A helix that binds this target has to satisfy two kinds of chemistry at once. One part of the site is greasy and aromatic, and suits hydrophobic side chains. Next to it lie basic side chains and exposed backbone, which favor charge complementarity and hydrogen bonding. The design problem is to fit both along a single helical face, without leaving gaps or forcing in too much bulk.

The target is a response regulator from Burkholderia, a member of a family of bacterial signaling proteins typically controlled by phosphorylation.

Target sequence: MATVKLPKTYLADTFLIVDDEPEHIDWLYNFILAKSIKIDIAHNVEEAINLAGESQYRAYIIDLNIPMGNWASNLFGVNDVYEKYKGFYVLKYIRSQGNLGKNVSAYSSHYNQQIIAETKQLYCGYSSKDKVQEFKREILNIISTPIGPHEILKSTMG

The binder is an 87-residue helical minibinder.

Starting binder sequence: MSISEEVDEIEKELDEVNKQYQEAKAKGDKKKMRKLRKKAERVFKKYNKTVRKAKRDKDLKATKRLAIIMFKFIFLVADMRIDEMLQ

The predicted pose of the binder on its target:
């Protein structure tokens, strides 16, 4: 079967970060910018899905605690973990687009079995907001991993 | 066919594809899973045409329904792509 996805613009030098309070993670921005990597920011699920639908980013760093955006009144929760941690909608979307690499990571100030189980099911990384050095190591691991349309998970294979 | 009728048909087709996909996955029927992926793609093309029609006509009721259906697509297609990765 031929590839059915329309080509997206590949932003090989840009991370997509999704966080509704980006002023609280200035250290993350400074750390990434110091590596000569650009950042696009989305503040909610709607913005994130719109940006991720238009471009393929080098990596995706997603806060689990974000609002739906203008979709809040039009959508219903799929299950309890998605209702509590709406960033999982963005992670699910990224996987649905064929982005199956190791360049997708979630972060939260919360740690519990629901988060662990869902991140594992989606094959996403996870970092705690409170453990900055571990979060930095995750970012460095992502930067050091070769990432392209065909990396690891054959995301374009039809 | 009205936009509302198109949305009804798309949702019915998507729910049927999802049901059959989960059944095929439970049986390990990879041939059926691949067939259903192609069918999901055809339904998605219909979905996109209907979205453009709803936007053009400024049909807010249809647009709200289509946003919910978008997440049904997202969940089904994510399952399909992850399952394919694990093959």
């Amino acid at each position: 079967m031929a590839t059915v996805k329309l080509p997206k613009t590949y932003l090989a030098d840009t991370f997509l970060i999704v966080d509704d309070e980006p002023e609280h993670i200035d250290w993350l921005y400074n750390f990434i910018l110091a590596k000569s990597i650009k950042i696009d920011i989305a503040h909610n699920v709607e913005e994130a899905i719109n940006l991720a639908g238009e471009s393929q980013y080098r990596a995706y760093i997603i806060d689990l605690n974000i609002p739906m955006g203008n979709w809040a009144s039009n959508l219903f929760g799929v299950n309890d973990v998605y209702e509590k941690y709406k960033g999982f909608y963005v992670l699910k979307y990224i996987r649905s687009q064929g982005n199956l690499g190791k360049n997708v990571s979630a972060y939260s100030s919360h740690y519990n079995q629901q988060i662990i189980a869902e991140t594992k099911q989606l094959y996403c990384g996870y970092s705690s907001k409170d453990k900055v050095q571990e979060f930095k190591r995750e970012i460095l691991n992502i930067i050091s991993t070769p990432i392209g349309p065909h990396e690891i998970l054959k995301s374009t294979m039809g | 066919m009205s936009i509302s009728e198109e949305v009804d048909e798309i949702e019915k087709e998507l729910d049927e594809v999802n049901k059959q996909y989960q059944e095929a996955k439970a049986k390990g029927d990879k041939k059926k899973m691949r067939k259903l992926r192609k069918k999901a793609e055809r339904v998605f093309k219909k979905y996109n045409k209907t979205v453009r029609k709803a936007k053009r006509d400024k049909d807010l009721k249809a647009t709200k329904r289509l946003a919910i259906i978008m997440f049904k697509f997202i969940f089904l297609v994510a399952d399909m792509r992850i399952d394919e990765m694990l093959q």

No measurements lie behind what follows: the structures are predicted, and each effect on binding is computed from how a structure prediction model rates the interface.

On the target, Ile49, Met68, Trp71, Leu75, Phe76 and Tyr89 make up much of the greasy region. Lys92, Arg95 and Ser96 bring charge and polarity, while Leu100, Leu122 and Tyr123 add a second hydrophobic area. The binder meets them mainly through its third helix, where every mutated residue below sits unless noted. This starting sequence is the first working design.

The first step combines Arg37 to Tyr, on the binder's second helix, with Ile82 to Thr. Together they bring a large predicted loss, so the working design stays as it was. Residue 37 has no steady target contact before or after. Ile82 packs against target Arg95, Leu122 and Tyr123, whereas Thr82 loses Leu122. Threonine is smaller and more polar, which probably suits this hydrophobic pocket less well, though the pair leaves the blame unassigned.

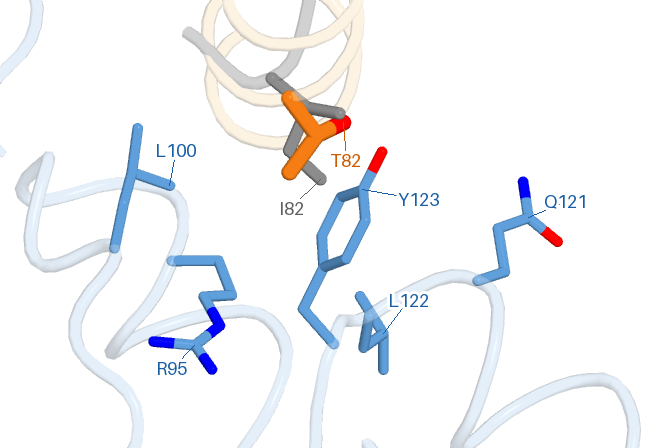
Binder Ile82 to Thr, with the old side chain in gray, the new one in orange and target residues Arg95, Leu100, Gln121, Leu122 and Tyr123 in blue. These views use one predicted model apiece and draw its polar contacts as dashes; some don't hold up in repeat predictions, and the text doesn't count them.

Next come Met70 to Ile and Leu86 to Met. Predicted binding is reduced, and neither mutation is kept. Met70 rests on target Trp71, a contact that Ile70 does not hold. At the far end of the helix, residue 86 touches target Tyr123 as either leucine or methionine. The lost tryptophan contact may explain the result, but the two mutations are not separated.

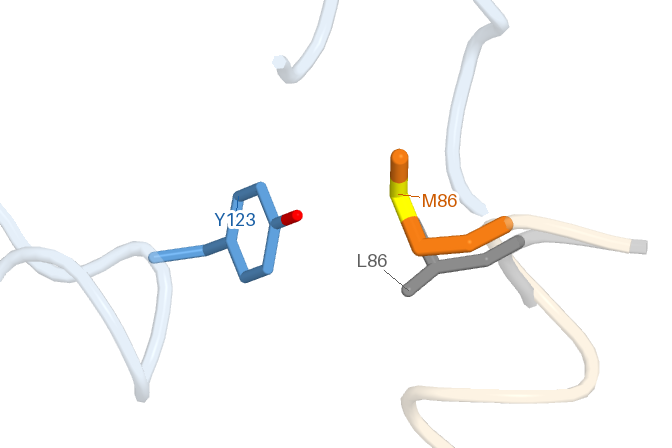
Binder Leu86 to Met beside target Tyr123.

Phe71 to Met is tried alone, and predicted binding is essentially unchanged; the working design keeps phenylalanine. Phe71 reaches target Ile49, Trp71, Leu75 and Tyr89. Met71 keeps Trp71 and Tyr89, gives up Ile49 and Leu75, and picks up Phe76. Methionine is also large and hydrophobic, which plausibly lets it stand in for the aromatic ring.

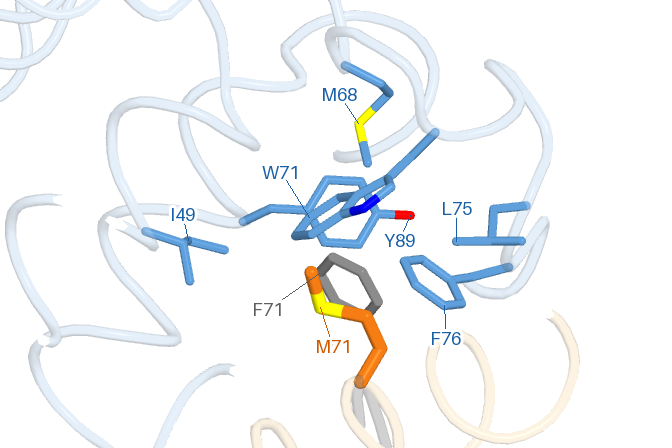
Binder Phe71 to Met among target residues Ile49, Met68, Trp71, Leu75, Phe76 and Tyr89.

The following step pairs Ile68 to Lys with Arg81 to Asn. It gives a clear predicted gain, and both mutations enter the working design. Lys68 still lies against target Leu75, as Ile68 did. Arg81 hydrogen-bonds through its side chain to the backbone of target Ser96 and touches Gln97, Gly98 and Leu100. Asn81 bonds to the backbone of both Arg95 and Ser96 and retains Leu100. The binder also shifts on the target, bringing Phe44 of helix 2 against Met157. The shorter polar side chain may suit the exposed backbone better, but the credit belongs to the pair.

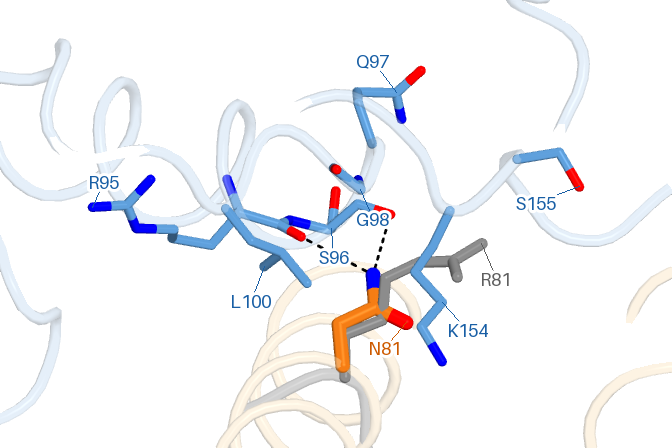
Binder Arg81 to Asn near target residues Arg95, Ser96, Gln97, Gly98, Leu100, Lys154 and Ser155.

Phe75 to Ile and Ala78 to Leu are then combined. The predicted loss is large, and the working design is retained. Beforehand, Phe75 covers target Tyr82, Tyr89 and Lys92, while Ala78 fits against Lys92, Arg95 and Ser96. The model finds no reliable placement for the variant, so its new contacts cannot be read. Extra bulk at 78 could be a problem, but this pair cannot show it.

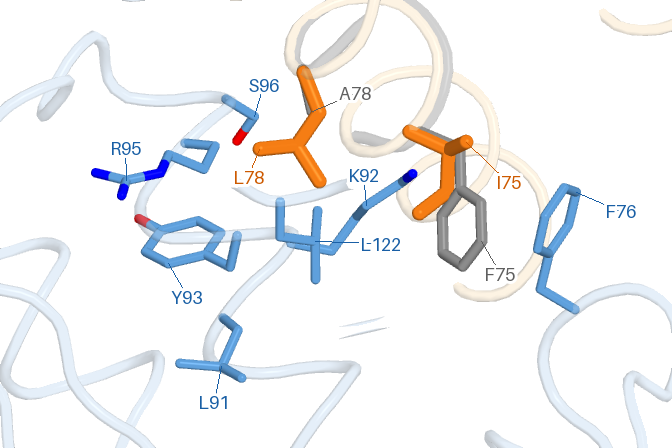
Binder Ala78 to Leu and Phe75 to Ile, laid onto the earlier pose, with target residues Phe76, Leu91, Lys92, Tyr93, Arg95, Ser96 and Leu122.

With Phe73 to Tyr and Phe75 to Tyr, the complex is predicted to be destabilized, and both phenylalanines stay. Phe73 has only a marginal contact with target Met157, which Tyr73 loses. Tyr75 keeps Tyr82 and Lys92 but not Tyr89. Elsewhere, binder Phe71 loses target Trp71 and Val77 loses Met157. The added hydroxyls may be poorly accommodated in greasy surroundings, though either mutation could be responsible.

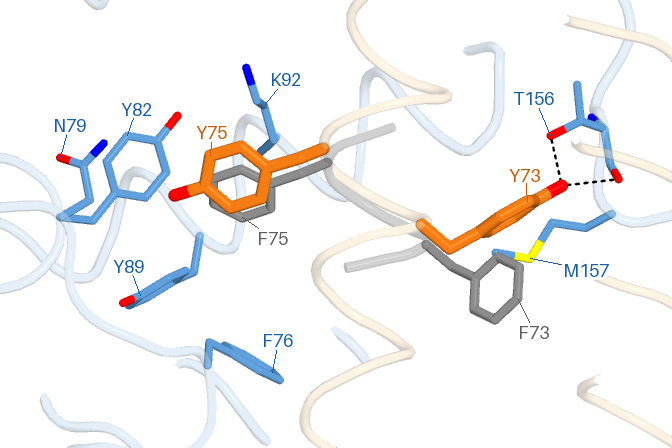
Binder Phe75 to Tyr and Phe73 to Tyr near target residues Phe76, Asn79, Tyr82, Tyr89, Lys92, Thr156 and Met157.

Phe71 to Pro, a single mutation, also reduces predicted binding and is not carried forward. In the current pose, Phe71 meets target Ile49, Trp71, Phe76 and Tyr89. Pro71 keeps only Phe76 of these, gains Leu75, and the pose shifts. Proline is smaller and tends to disrupt helices, so lost coverage and a disturbed backbone are both plausible reasons.

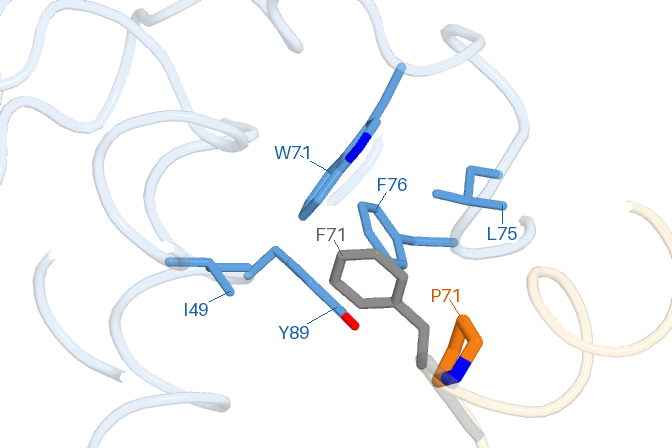
Binder Phe71 to Pro with target residues Ile49, Trp71, Leu75, Phe76 and Tyr89.

Phe44 to Met on helix 2 joins Phe75 to Leu in the next step. Predicted binding is about the same, so the working design does not change. Met44 loses target Met157, and Leu75 holds Lys92 but not Tyr82 or Tyr89. Binder Val77 also loses Met157, while Phe71 gains Met68. The contacts alone would suggest a loss, so they do not explain this neutral result.

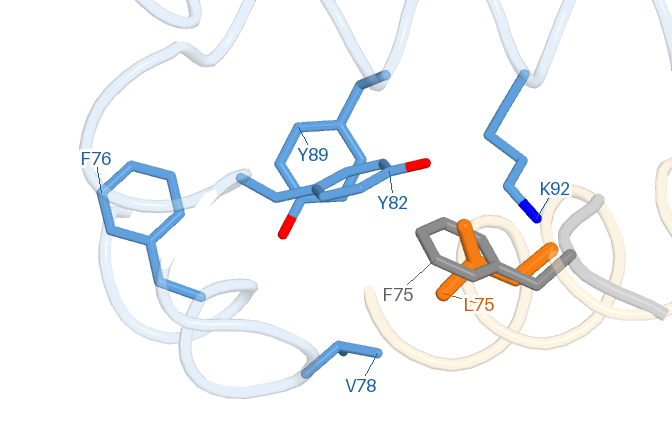
Binder Phe75 to Leu near target residues Phe76, Val78, Tyr82, Tyr89 and Lys92.

Lys68 to Leu and Met85 to Phe follow, again leaving predicted binding level; neither is adopted. Leu68 touches target Leu75 just as Lys68 does, and Phe85 keeps Met85's contacts with Leu100 and Tyr123. One large hydrophobic side chain replacing another at 85 plausibly preserves the fit, although opposing effects within the pair cannot be excluded.

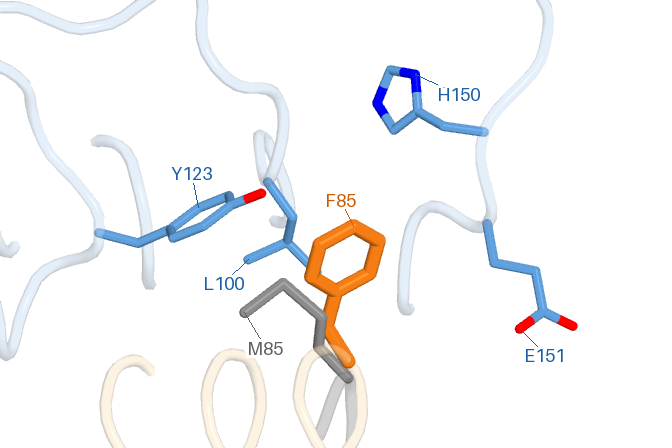
Binder Met85 to Phe with target residues Leu100, Tyr123, His150 and Glu151.

Ile82 to Pro is tested with Glu84 to Arg. The result is a large predicted loss, and the working design stands. Ile82 again contacts target Arg95, Leu122 and Tyr123; Glu84 has no steady partner. No trustworthy pose emerges for the variant. Proline inside a helix is a likely source of trouble, but the charge reversal at 84 comes with it.

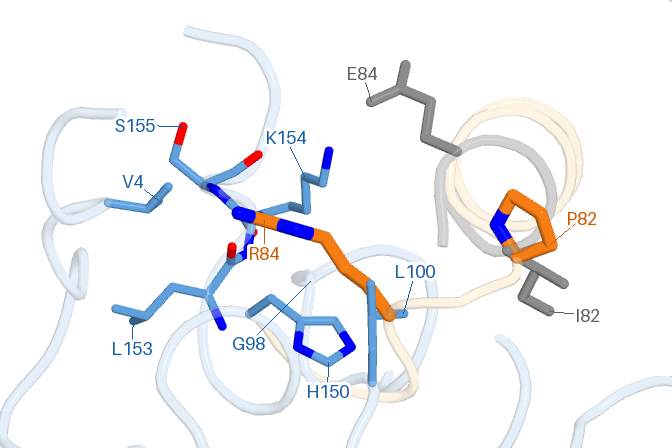
Binder Ile82 to Pro and Glu84 to Arg, laid onto the earlier pose, with target residues Val4, Gly98, Leu100, His150, Leu153, Lys154 and Ser155.

Returning to position 71, Phe71 to Ser alone is predicted to destabilize the complex severely, and phenylalanine remains. The residue being replaced spans target Ile49, Trp71, Phe76 and Tyr89. With serine the model has no dependable placement to compare. A small, polar side chain probably cannot fill this greasy region, in contrast to the near-neutral methionine.

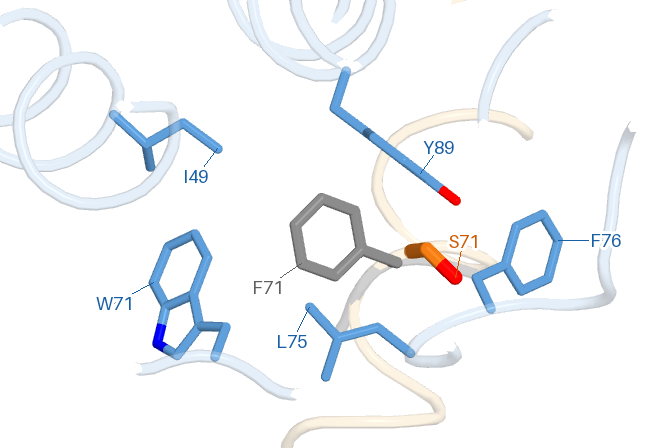
Binder Phe71 to Ser, laid onto the earlier pose, with target residues Ile49, Trp71, Leu75, Phe76 and Tyr89.

Phe73 to Leu and Ile74 to Leu together lower predicted binding, and both are set aside. Leu73 loses the slight contact with target Met157. Leu74 keeps Tyr93 and Ser96 but drops Lys92, while Val77 loses Met157 and Phe71 gains Met68. Isoleucine and leucine differ mainly in shape, so the fit at 74 may matter, but the pair does not isolate it.

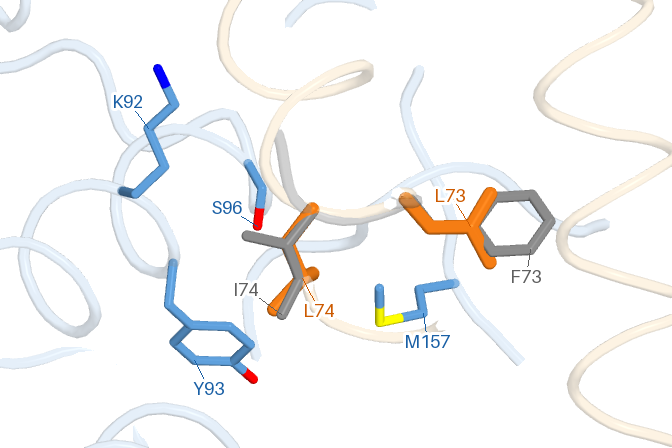
Binder Ile74 to Leu and Phe73 to Leu near target residues Lys92, Tyr93, Ser96 and Met157.

Asp79 to Pro is combined with Ile82 to Asn. The predicted loss is large, and the working design keeps both original residues. Asp79 forms a salt bridge with target Lys92, and Ile82 makes its usual hydrophobic contacts. The variant has no reliable pose. Proline cannot supply the negative charge, and asparagine is polar where isoleucine is greasy; either change could contribute.

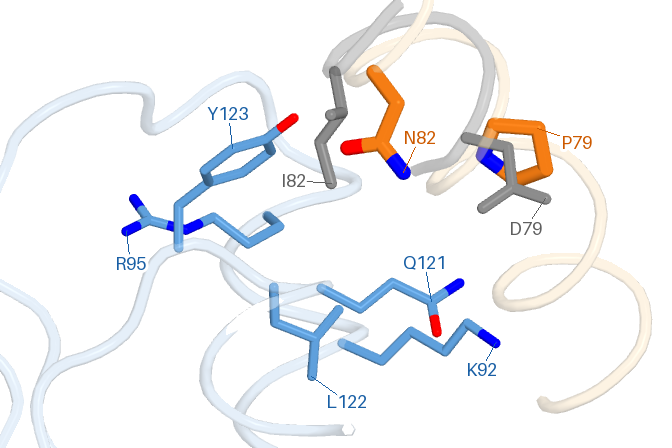
Binder Ile82 to Asn and Asp79 to Pro with target residues Lys92, Arg95, Gln121, Leu122 and Tyr123.

Asn81 to Phe and Glu84 to Gln reduce predicted binding and are not kept. Phe81 touches more of the target, including Ser96, Gly98, Leu100, Leu153, Lys154 and Thr156, but gives up the side-chain hydrogen bonds to the backbone of Arg95 and Ser96. Residue 84 stays free of steady contact. Losing those polar interactions may outweigh the added surface, with the caveat that two mutations change together.

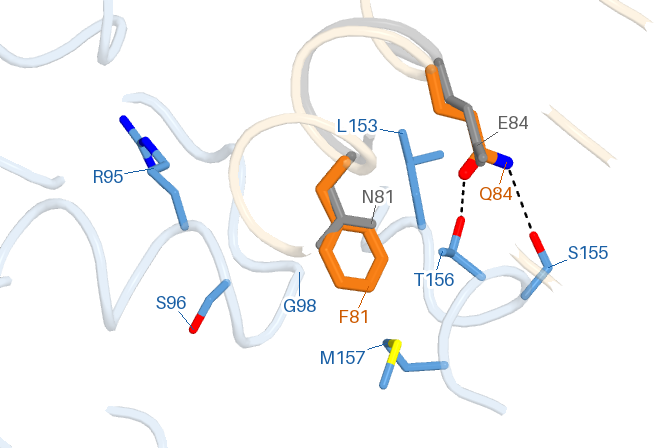
Binder Asn81 to Phe and Glu84 to Gln near target residues Arg95, Ser96, Gly98, Leu153, Ser155, Thr156 and Met157.

Ala67 to Leu, made alone, is predicted to stabilize the complex, a clear improvement that joins the working design. Ala67 only grazes target Leu75; Leu67 instead lies against Trp71. The larger hydrophobic side chain probably covers more of the aromatic surface.

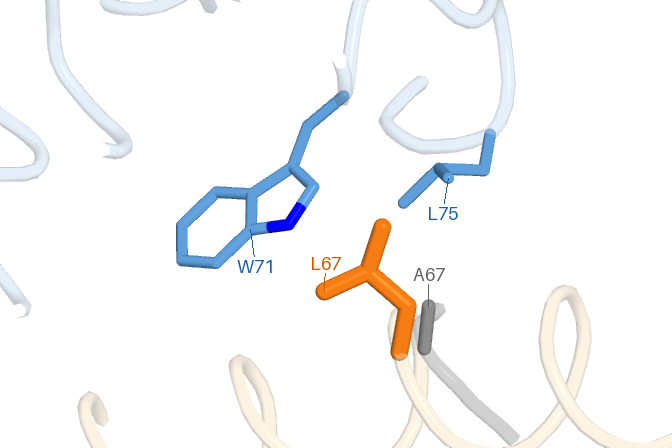
Binder Ala67 to Leu beside target residues Trp71 and Leu75.

Ala78 to Ile is also made alone. It causes a large predicted loss, so alanine stays. Ala78 sits against target Lys92, Arg95 and Ser96, and the isoleucine variant yields no reliable pose. The likeliest reason is size: there seems to be little room for a branched side chain here.

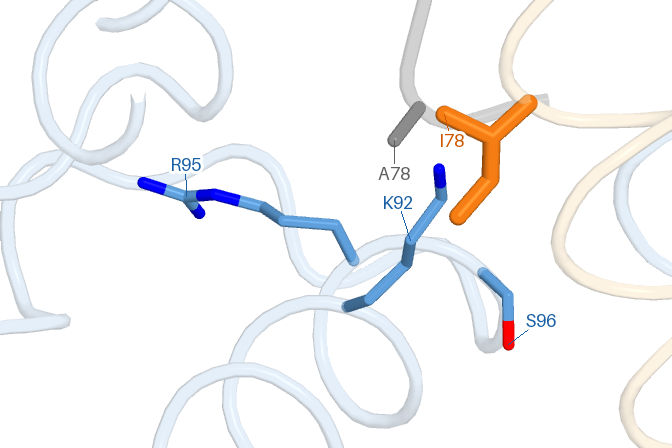
Binder Ala78 to Ile with target residues Lys92, Arg95 and Ser96.

The overall best is therefore the starting sequence with Ala67 to Leu, Ile68 to Lys and Arg81 to Asn, a large predicted gain over the start.

Final binder sequence: MSISEEVDEIEKELDEVNKQYQEAKAKGDKKKMRKLRKKAERVFKKYNKTVRKAKRDKDLKATKRLLKIMFKFIFLVADMNIDEMLQ

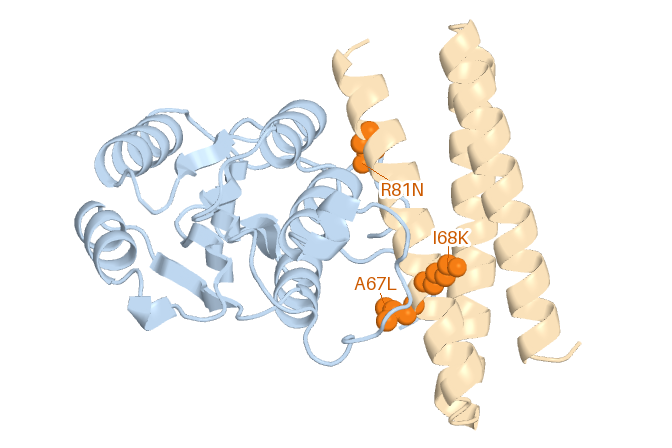
The whole final complex, with the target in pale blue, the binder in pale orange and the side chains that differ from the start as orange spheres.

What the predictions favor is a helix whose side chains change character along its length. Near target Trp71, they favor leucine at 67 and a large hydrophobic residue at 71: phenylalanine or methionine, not serine or proline. Met70 also contacts Trp71, but its replacement was tested only in a pair. At 75, phenylalanine covers target tyrosines and Lys92; leucine appears tolerable, while the tyrosine and isoleucine variants fared worse alongside other mutations.

Where the helix meets Lys92, Arg95 and Ser96, small size and polarity matter more. Alanine at 78 is the clearest requirement, since isoleucine alone is costly. Asp79 offers a charge match to Lys92, and Asn81 reaches exposed backbone, though neither was isolated. Ile82 looks important against Leu122 and Tyr123: threonine, proline and asparagine all accompany large predicted losses, but always with a second mutation. Position 85 seems to accept methionine or phenylalanine, and 68 accepts lysine or leucine, again judging from pairs.

The things to avoid are polar or undersized residues at 71, bulk at 78 and, more tentatively, proline within the binding helix. Added contact is no guarantee either: the variant with Phe81 touches more of the target and is still predicted to bind less well.